Interviewer: The target is a DUF357 domain-containing protein, or possibly one domain of it: MEKLKEETLKMLEKIEPLVDRIKITDEKGEEMLTNMKAYIADSKHFLNNKDFIKAFESVVWSWAILEICEELEVLKIEK

The starting binder is a nanobody, numbered sequentially along its chain: QVQLQESGGGLVQPGGSLRLSCAASGTEAGSHPMGWYRQAPGKERELVASIIPGDRTLYAESVEGRFTISRDNVKNTLYLQMNSLKPEDTAMYYCRDFFRRSWGQGTQVTVSS

The two are predicted to dock like this:
Amino acid sequence: MEKLKEETLKMLEKIEPLVDRIKITDEKGEEMLTNMKAYIADSKHFLNNKDFIKAFESVVWSWAILEICEELEVLKIEK
Amino acid sequence: QVQLQESGGGLVQPGGSLRLSCAASGTEAGSHPMGWYRQAPGKERELVASIIPGDRTLYAESVEGRFTISRDNVKNTLYLQMNSLKPEDTAMYYCRDFFRRSWGQGTQVTVSS
Repeated sequence: MEKLKEETLKMLEKIEPLVDRIKITDEKGEEMLTNMKAYIADSKHFLNNKDFIKAFESVVWSWAILEICEELEVLKIEK
Repeated sequence: QVQLQESGGGLVQPGGSLRLSCAASGTEAGSHPMGWYRQAPGKERELVASIIPGDRTLYAESVEGRFTISRDNVKNTLYLQMNSLKPEDTAMYYCRDFFRRSWGQGTQVTVSS
């Protein structure tokens, strides 16, 4: 569980700055950004409650949404 | 380790339909973000359809309105219904589990008159 906690923290640290720089390029992207933010919040919630499995799952889902949305061009990350 | 097995490819005429299947074993794929990719000869692999938690779906613009991704959690199987097929849909089609970062071996779809 300590490795799962550490990996979750790394993934959160990397994705949160990216979320702040997202621009919506398609109307579908608004819902997806909301979903990403919800999973990030869920990850932090489960981390605080020491549910490291659910914390990890939630942050991985946020990353999957980001990857999917970038590849489908419904959002982009600005520099 | 997840094992993904695609099936349902084949030769079809333009305007025809195919349904691809991706059977998952050794995992609970029902809540994982999943997708279908395709790769034509000499091209990069591209994401064409995705399904995320809550059964929300997103499609590449080139297939939207023609392709439908779905899943059956009882059979642990992901589907891609492909309608109004065009020659440019010719490719090897792969399923992907984004949570486990795993791929199937692919199934060939050929659209030719």

How does it sit?

Designer: Every structure and outcome here is computed, not measured. The nanobody lies against the target's helices. Its CDR1 Pro33 rests on target Trp61 and Ala64, and its CDR2 covers target Met32, Tyr39, Ile65 and Ile68. In CDR3, Phe98 and Phe99 lie against the target while Arg96 forms a salt bridge with target Glu67. From the framework, Leu47 meets target Ile68, Glu71 and Leu72, and Tyr37 hydrogen-bonds to that glutamate.

Interviewer: Each candidate alters the baseline, the best binder so far. Do Arg56→Ile and Phe99→Leu give it better affinity?

Designer: No, about equal predicted affinity, so the baseline stays. In CDR2, position 56 trades a salt bridge with target Glu31 for contact with Met32. Phe99 touches target Phe56, Glu57 and Val60, while leucine keeps only Val60. The substitutions could be neutral or could offset each other.

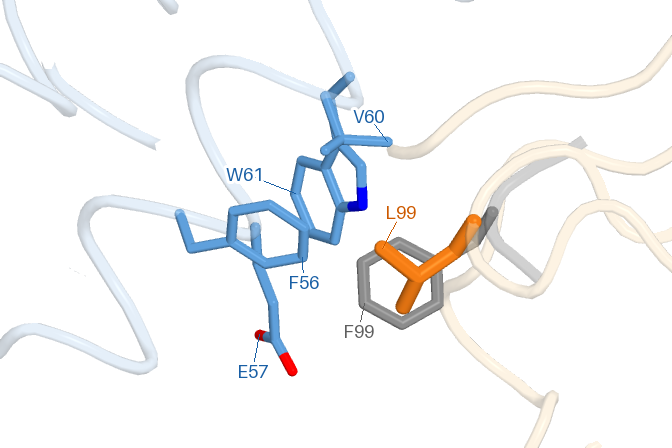
Phe99→Leu beside target Phe56, Glu57, Val60 and Trp61, with the old side chain gray, the new one orange and the target blue. Throughout, dashed lines are the polar contacts of just the one model drawn; the text follows the consensus of the predictions, so the two can differ.

Interviewer: Weaker or stronger: the binder with Ser31→Asn and His32→Asn?

Designer: Stronger, by prediction, and it becomes the baseline. In CDR1, Ser31 only grazes target Trp61, whereas the longer asparagine lies against it. Position 32 goes from no lasting contact to brushing that tryptophan. Covering the ring more fully may help, though neither substitution is isolated.

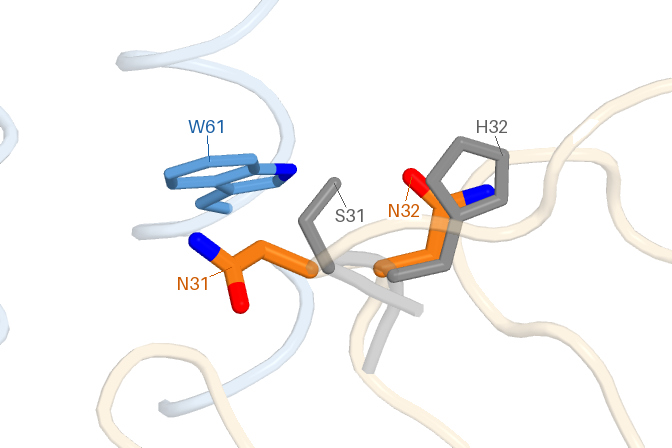
Ser31→Asn and His32→Asn beside target Trp61.

Interviewer: In what direction, if any, would Phe99→Leu alone move binding?

Designer: Downward, in the model, so phenylalanine stays. Leucine again holds target Val60 but loses Phe56 and Glu57. This patch seems to need the reach of a flat ring.

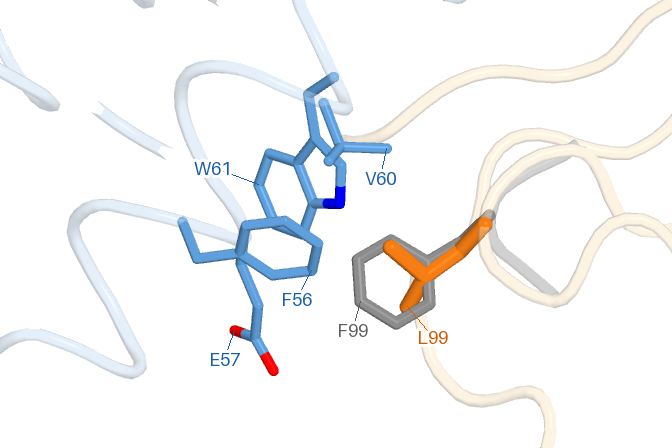
Phe99→Leu beside target Phe56, Glu57, Val60 and Trp61.

Interviewer: Does the variant with Glu28→Thr, Ala29→Leu and Arg100→Asn bind more tightly?

Designer: Yes, it is predicted to, and all three carry forward. None of these CDR1 and CDR3 positions holds a contact with the target before or after, so contacts don't explain the gain.

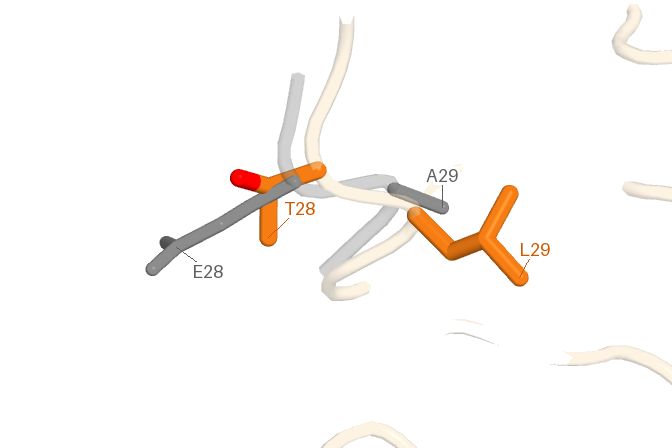
Glu28→Thr and Ala29→Leu, with no target residue close enough to draw.

Interviewer: Suppose Tyr59→Phe and Phe99→Trp were present. Would it become a poorer binder?

Designer: Yes, a much poorer one is predicted, and both are dropped. CDR2 position 59 skims target Leu72 either way, and tryptophan touches the same target residues as Phe99. The larger ring or the missing hydroxyl might be costly, but the contacts don't say.

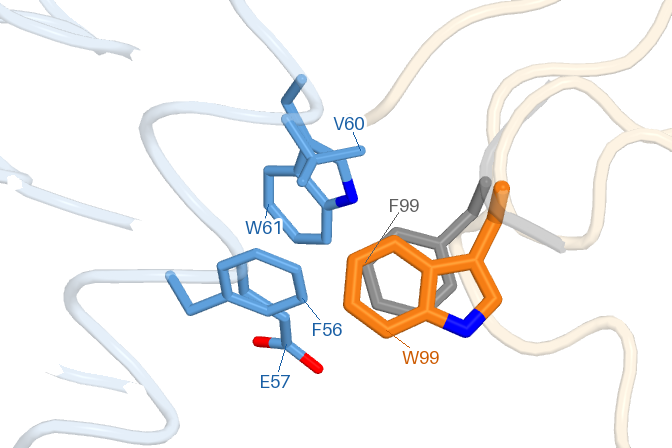
Phe99→Trp beside target Phe56, Glu57, Val60 and Trp61.

Interviewer: Do Leu58→Ile and Phe98→Trp improve affinity?

Designer: No, predicted affinity is poorer, so the baseline stands. In CDR2, Leu58 spans target Lys28, Met32 and Leu72, and isoleucine loses the lysine. Phe98 lies on target Ala64, Glu67 and Ile68; tryptophan keeps the nonpolar contacts and hydrogen-bonds to the glutamate. That new bond isn't enough to carry the pair.

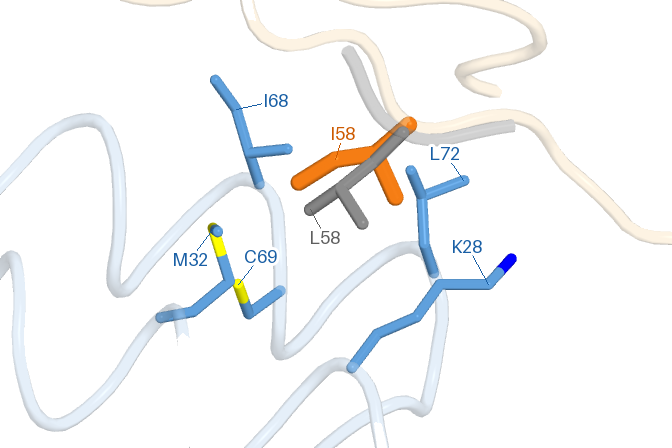
Leu58→Ile near target Lys28, Met32, Ile68, Cys69 and Leu72.

Interviewer: Weaker or stronger with Leu58→Pro and Phe99→Tyr?

Designer: Far weaker, as modelled, and neither is kept. Proline retains target Met32 but exchanges Lys28 and Leu72 for Ile68, while tyrosine keeps Phe99's partners. The binder's Tyr37 also loses its hydrogen bond to target Glu71, suggesting a disturbance beyond the altered positions.

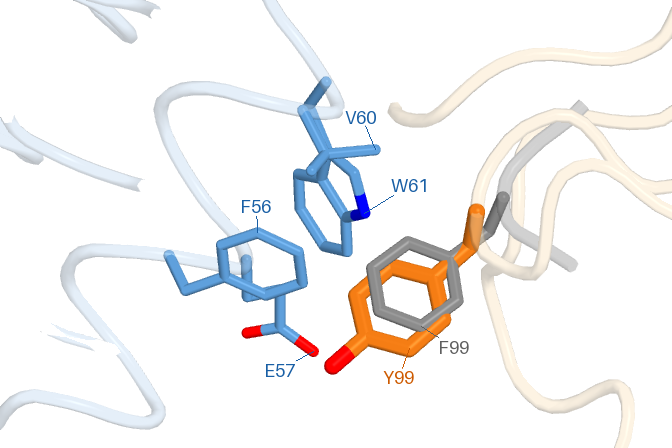
Phe99→Tyr beside target Phe56, Glu57, Val60 and Trp61.

Interviewer: Which way would Pro53→Val move binding?

Designer: Sharply downward, by prediction, so proline stays. This CDR2 residue touches target Tyr39 and Trp61, and valine keeps only the tyrosine. Proline's ring suits aromatic faces and restrains the backbone, and either property may matter here.

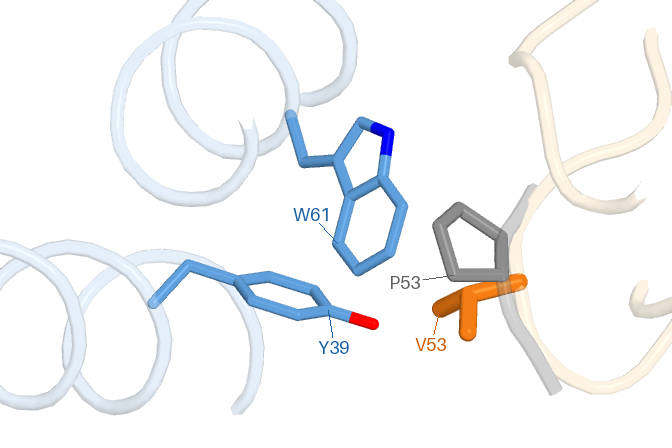
Pro53→Val beside target Tyr39 and Trp61.

Interviewer: Does the Ser50→Phe variant bind more tightly than the baseline?

Designer: No, far less tightly in the prediction, and it is set aside. Ser50, in CDR2, sits against target Ile68. With phenylalanine the binder has no reliable placement, probably because the ring lacks room.

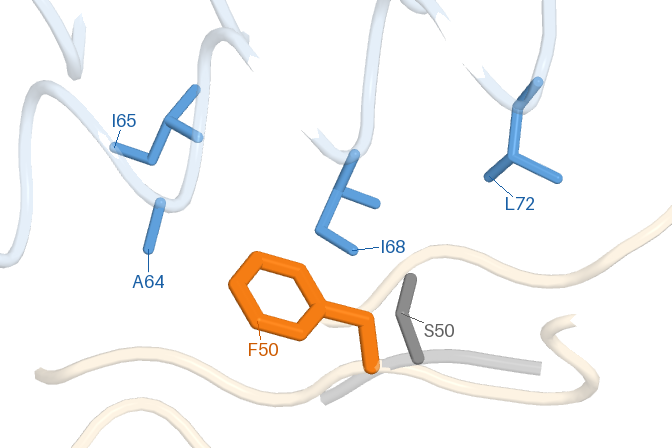
Ser50→Phe near target Ala64, Ile65, Ile68 and Leu72.

Interviewer: Suppose Ser50→Thr, Leu58→Tyr and Phe98→Trp came together. A poorer binder?

Designer: Yes, a far poorer one is expected, so nothing carries forward. The original residues cover the target around Met32 and Ile68, and every replacement is larger. Crowding is plausible, but the pose is too uncertain to give new contacts or single out a cause.

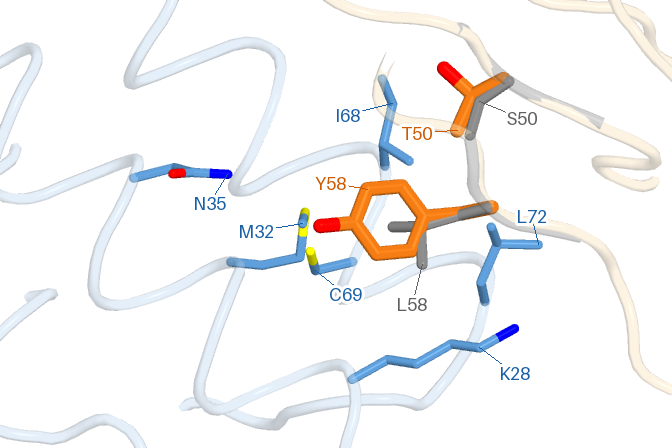
Leu58→Tyr and Ser50→Thr, laid onto the earlier design's pose, near target Lys28, Met32, Asn35, Ile68, Cys69 and Leu72.

Interviewer: Does Arg56→Ile alone give better affinity?

Designer: Yes, better predicted affinity, making this the baseline. Arginine has a salt bridge to target Glu31 and a hydrogen bond to Asn35, while isoleucine only brushes those residues and Met32. Contacts don't readily explain the gain, though such polar bonds may barely repay the cost of shedding water and fixing a flexible side chain. The earlier tie may reflect this gain cancelling the loss from Phe99→Leu.

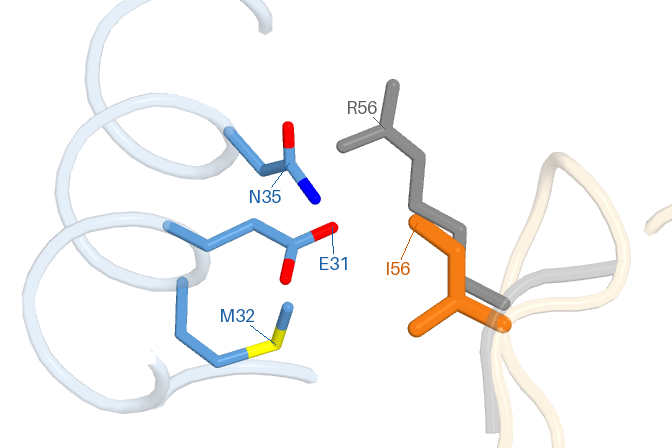
Arg56→Ile beside target Glu31, Met32 and Asn35.

Interviewer: Weaker or stronger with Pro53→Ile and Ile56→Lys?

Designer: Much weaker, the model says, and both are dropped. Isoleucine keeps target Tyr39 and Trp61 and adds Ile65, and lysine restores the salt bridge to target Glu31. Elsewhere, binder Leu58 gains target Leu72 and binder Phe98 loses target Ala64. Since valine at 53 also fares badly, proline's shape may matter more than added contacts, although lysine could share the blame.

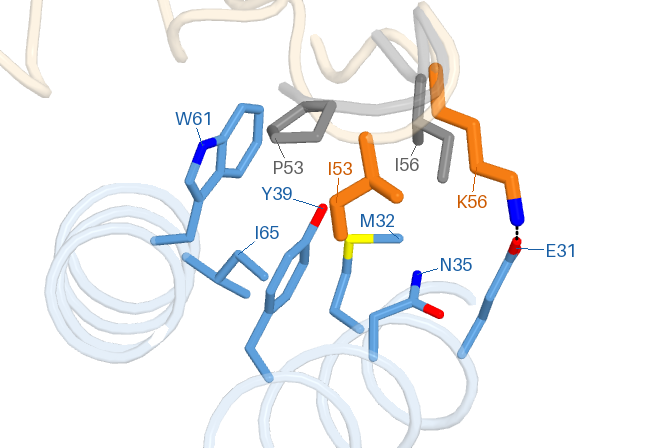
Pro53→Ile and Ile56→Lys near target Glu31, Met32, Asn35, Tyr39, Trp61 and Ile65.

Interviewer: Where would Pro33→Ile take binding?

Designer: Steeply downward, as computed, so Pro33 remains. Both residues touch target Trp61 and Ala64, leaving the loss unexplained by contacts. Proline may hold CDR1 in a shape that fits.

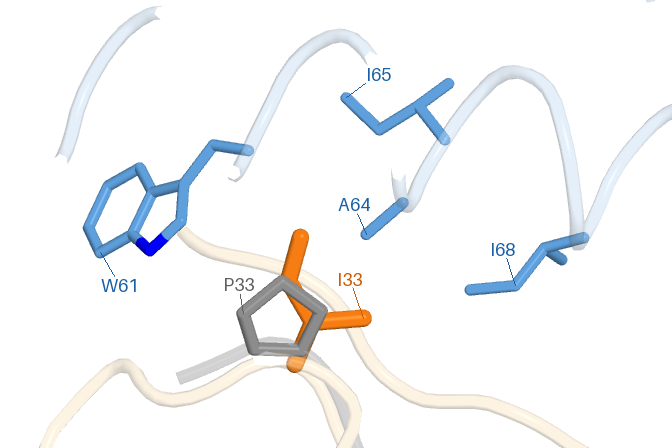
Pro33→Ile near target Trp61, Ala64, Ile65 and Ile68.

Interviewer: Does the variant with Ser50→Ala and Arg101→Asn bind more tightly?

Designer: Yes, more tightly by prediction, and it becomes the baseline. Alanine keeps serine's contact with target Ile68, and shedding a hydroxyl may suit that nonpolar neighbor. Position 101 in CDR3 stays out of steady contact, but its share of the gain can't be separated.

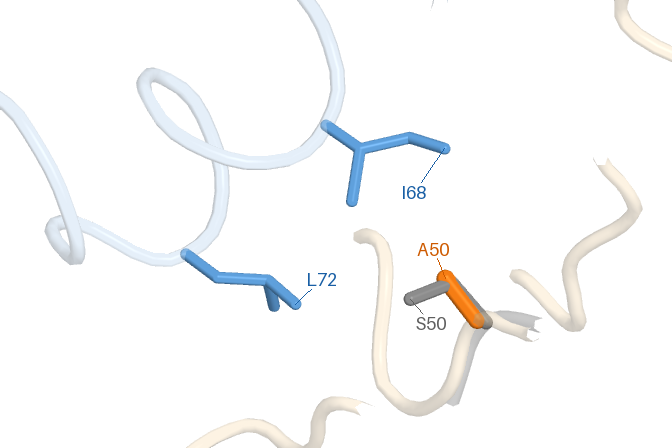
Ser50→Ala beside target Ile68 and Leu72.

Interviewer: Would Leu58→Val and Phe98→Ile make it a poorer binder?

Designer: Yes, far poorer in the model, so the baseline holds. Leu58 now rests on target Lys28 and Met32, and valine swaps the methionine for Leu72. Isoleucine at 98 loses target Glu67. The interface also seems to shift: binder Thr57 gains a backbone hydrogen bond to target Lys28, binder Phe99 trades target Phe56 for Trp61, and binder Tyr37 stops packing against target Glu71.

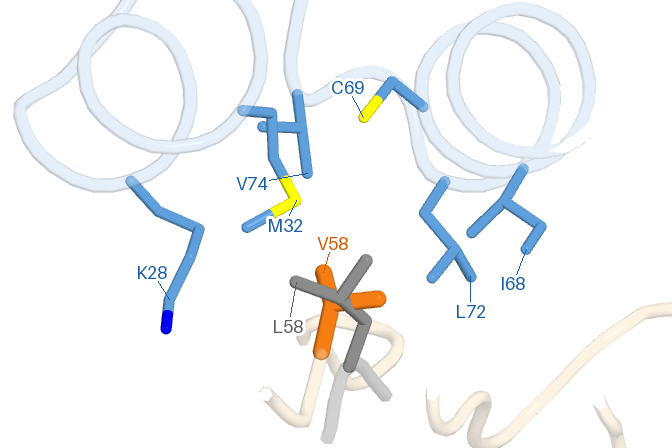
Leu58→Val near target Lys28, Met32, Ile68, Cys69, Leu72 and Val74.

Interviewer: Does Leu58→Phe give better affinity?

Designer: No, much poorer predicted affinity, and leucine stays. The ring keeps target Lys28 and Met32 and adds Ile68 and Cys69. Touching more needn't mean fitting better, and this site seems to prefer leucine's particular size and shape.

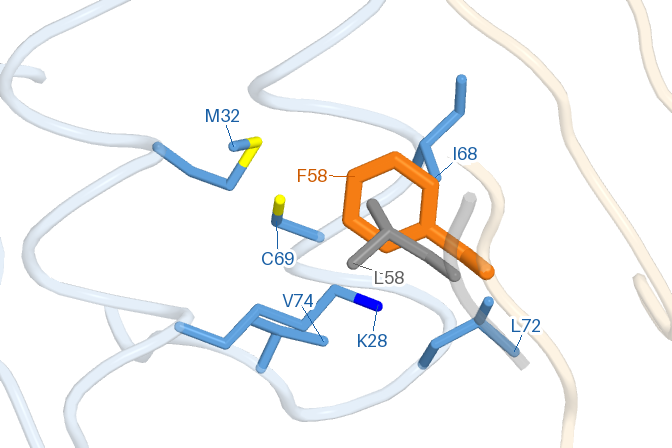
Leu58→Phe near target Lys28, Met32, Ile68, Cys69, Leu72 and Val74.

Interviewer: Weaker or stronger with Asn31→Ile?

Designer: Weaker, by prediction, so asparagine is retained. Both touch target Trp61, so the contacts offer no explanation. A flat amide may suit the ring or the loop better than a branched hydrocarbon does.

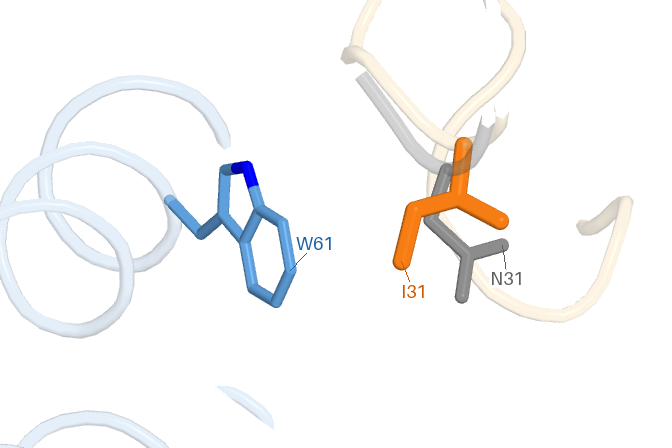
Asn31→Ile beside target Trp61.

Interviewer: In what direction would Pro33→Thr and Leu58→Asp move binding?

Designer: Far downward, as modelled, and neither is kept. The originals rest on target Trp61 and Ala64, and on Lys28 and Met32, respectively; the variant has no dependable pose. Losing proline's rigidity or putting a charge beside methionine could each contribute.

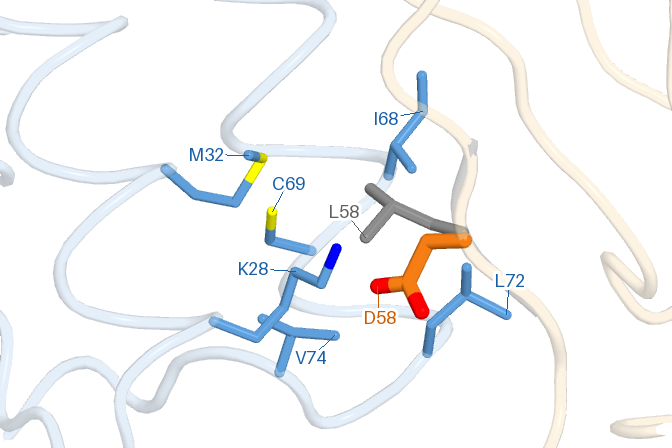
Leu58→Asp, laid onto the earlier design's pose, near target Lys28, Met32, Ile68, Cys69, Leu72 and Val74.

Interviewer: Which design is best overall?

Designer: The one carrying Glu28→Thr, Ala29→Leu, Ser31→Asn, His32→Asn, Ser50→Ala, Arg56→Ile, Arg100→Asn and Arg101→Asn. It is predicted to bind far better than the start, with a confidently modelled interface: QVQLQESGGGLVQPGGSLRLSCAASGTTLGNNPMGWYRQAPGKERELVAAIIPGDITLYAESVEGRFTISRDNVKNTLYLQMNSLKPEDTAMYYCRDFFNNSWGQGTQVTVSS

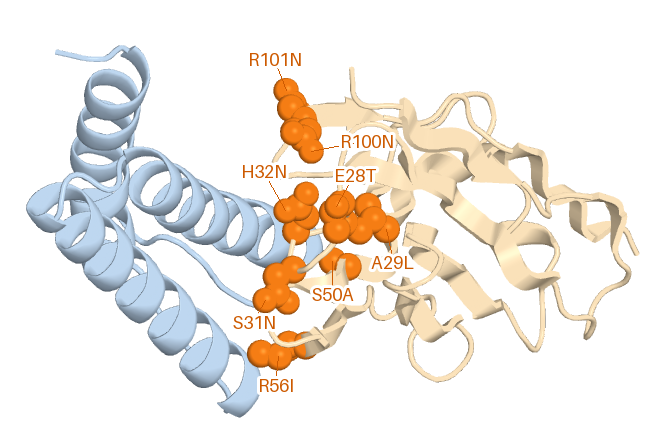
The final complex, with the target pale blue, the binder pale orange and side chains that differ from the start as orange spheres.

Interviewer: What does this target want from a binder?

Designer: The predictions favor closely fitted, largely nonpolar contact. Around target Trp61, they favor binder Pro33, Pro53 and Asn31. Against target Ile68, position 50 does best small. Near target Met32, they favor leucine at 58 and isoleucine over arginine at 56. In CDR3, they favor Phe99 on target Phe56, Glu57 and Val60, and Phe98 on target Ala64, Glu67 and Ile68, though position 98 is never varied alone. Binder Tyr37, Leu47, Ile52 and Arg96 support the interface throughout the start and finish, but their alternatives are untested.

The predictions argue against replacing either proline, putting a bulky ring at 50 or 58, or shrinking Phe99 to leucine. They also caution against treating an extra contact or salt bridge as a gain in itself.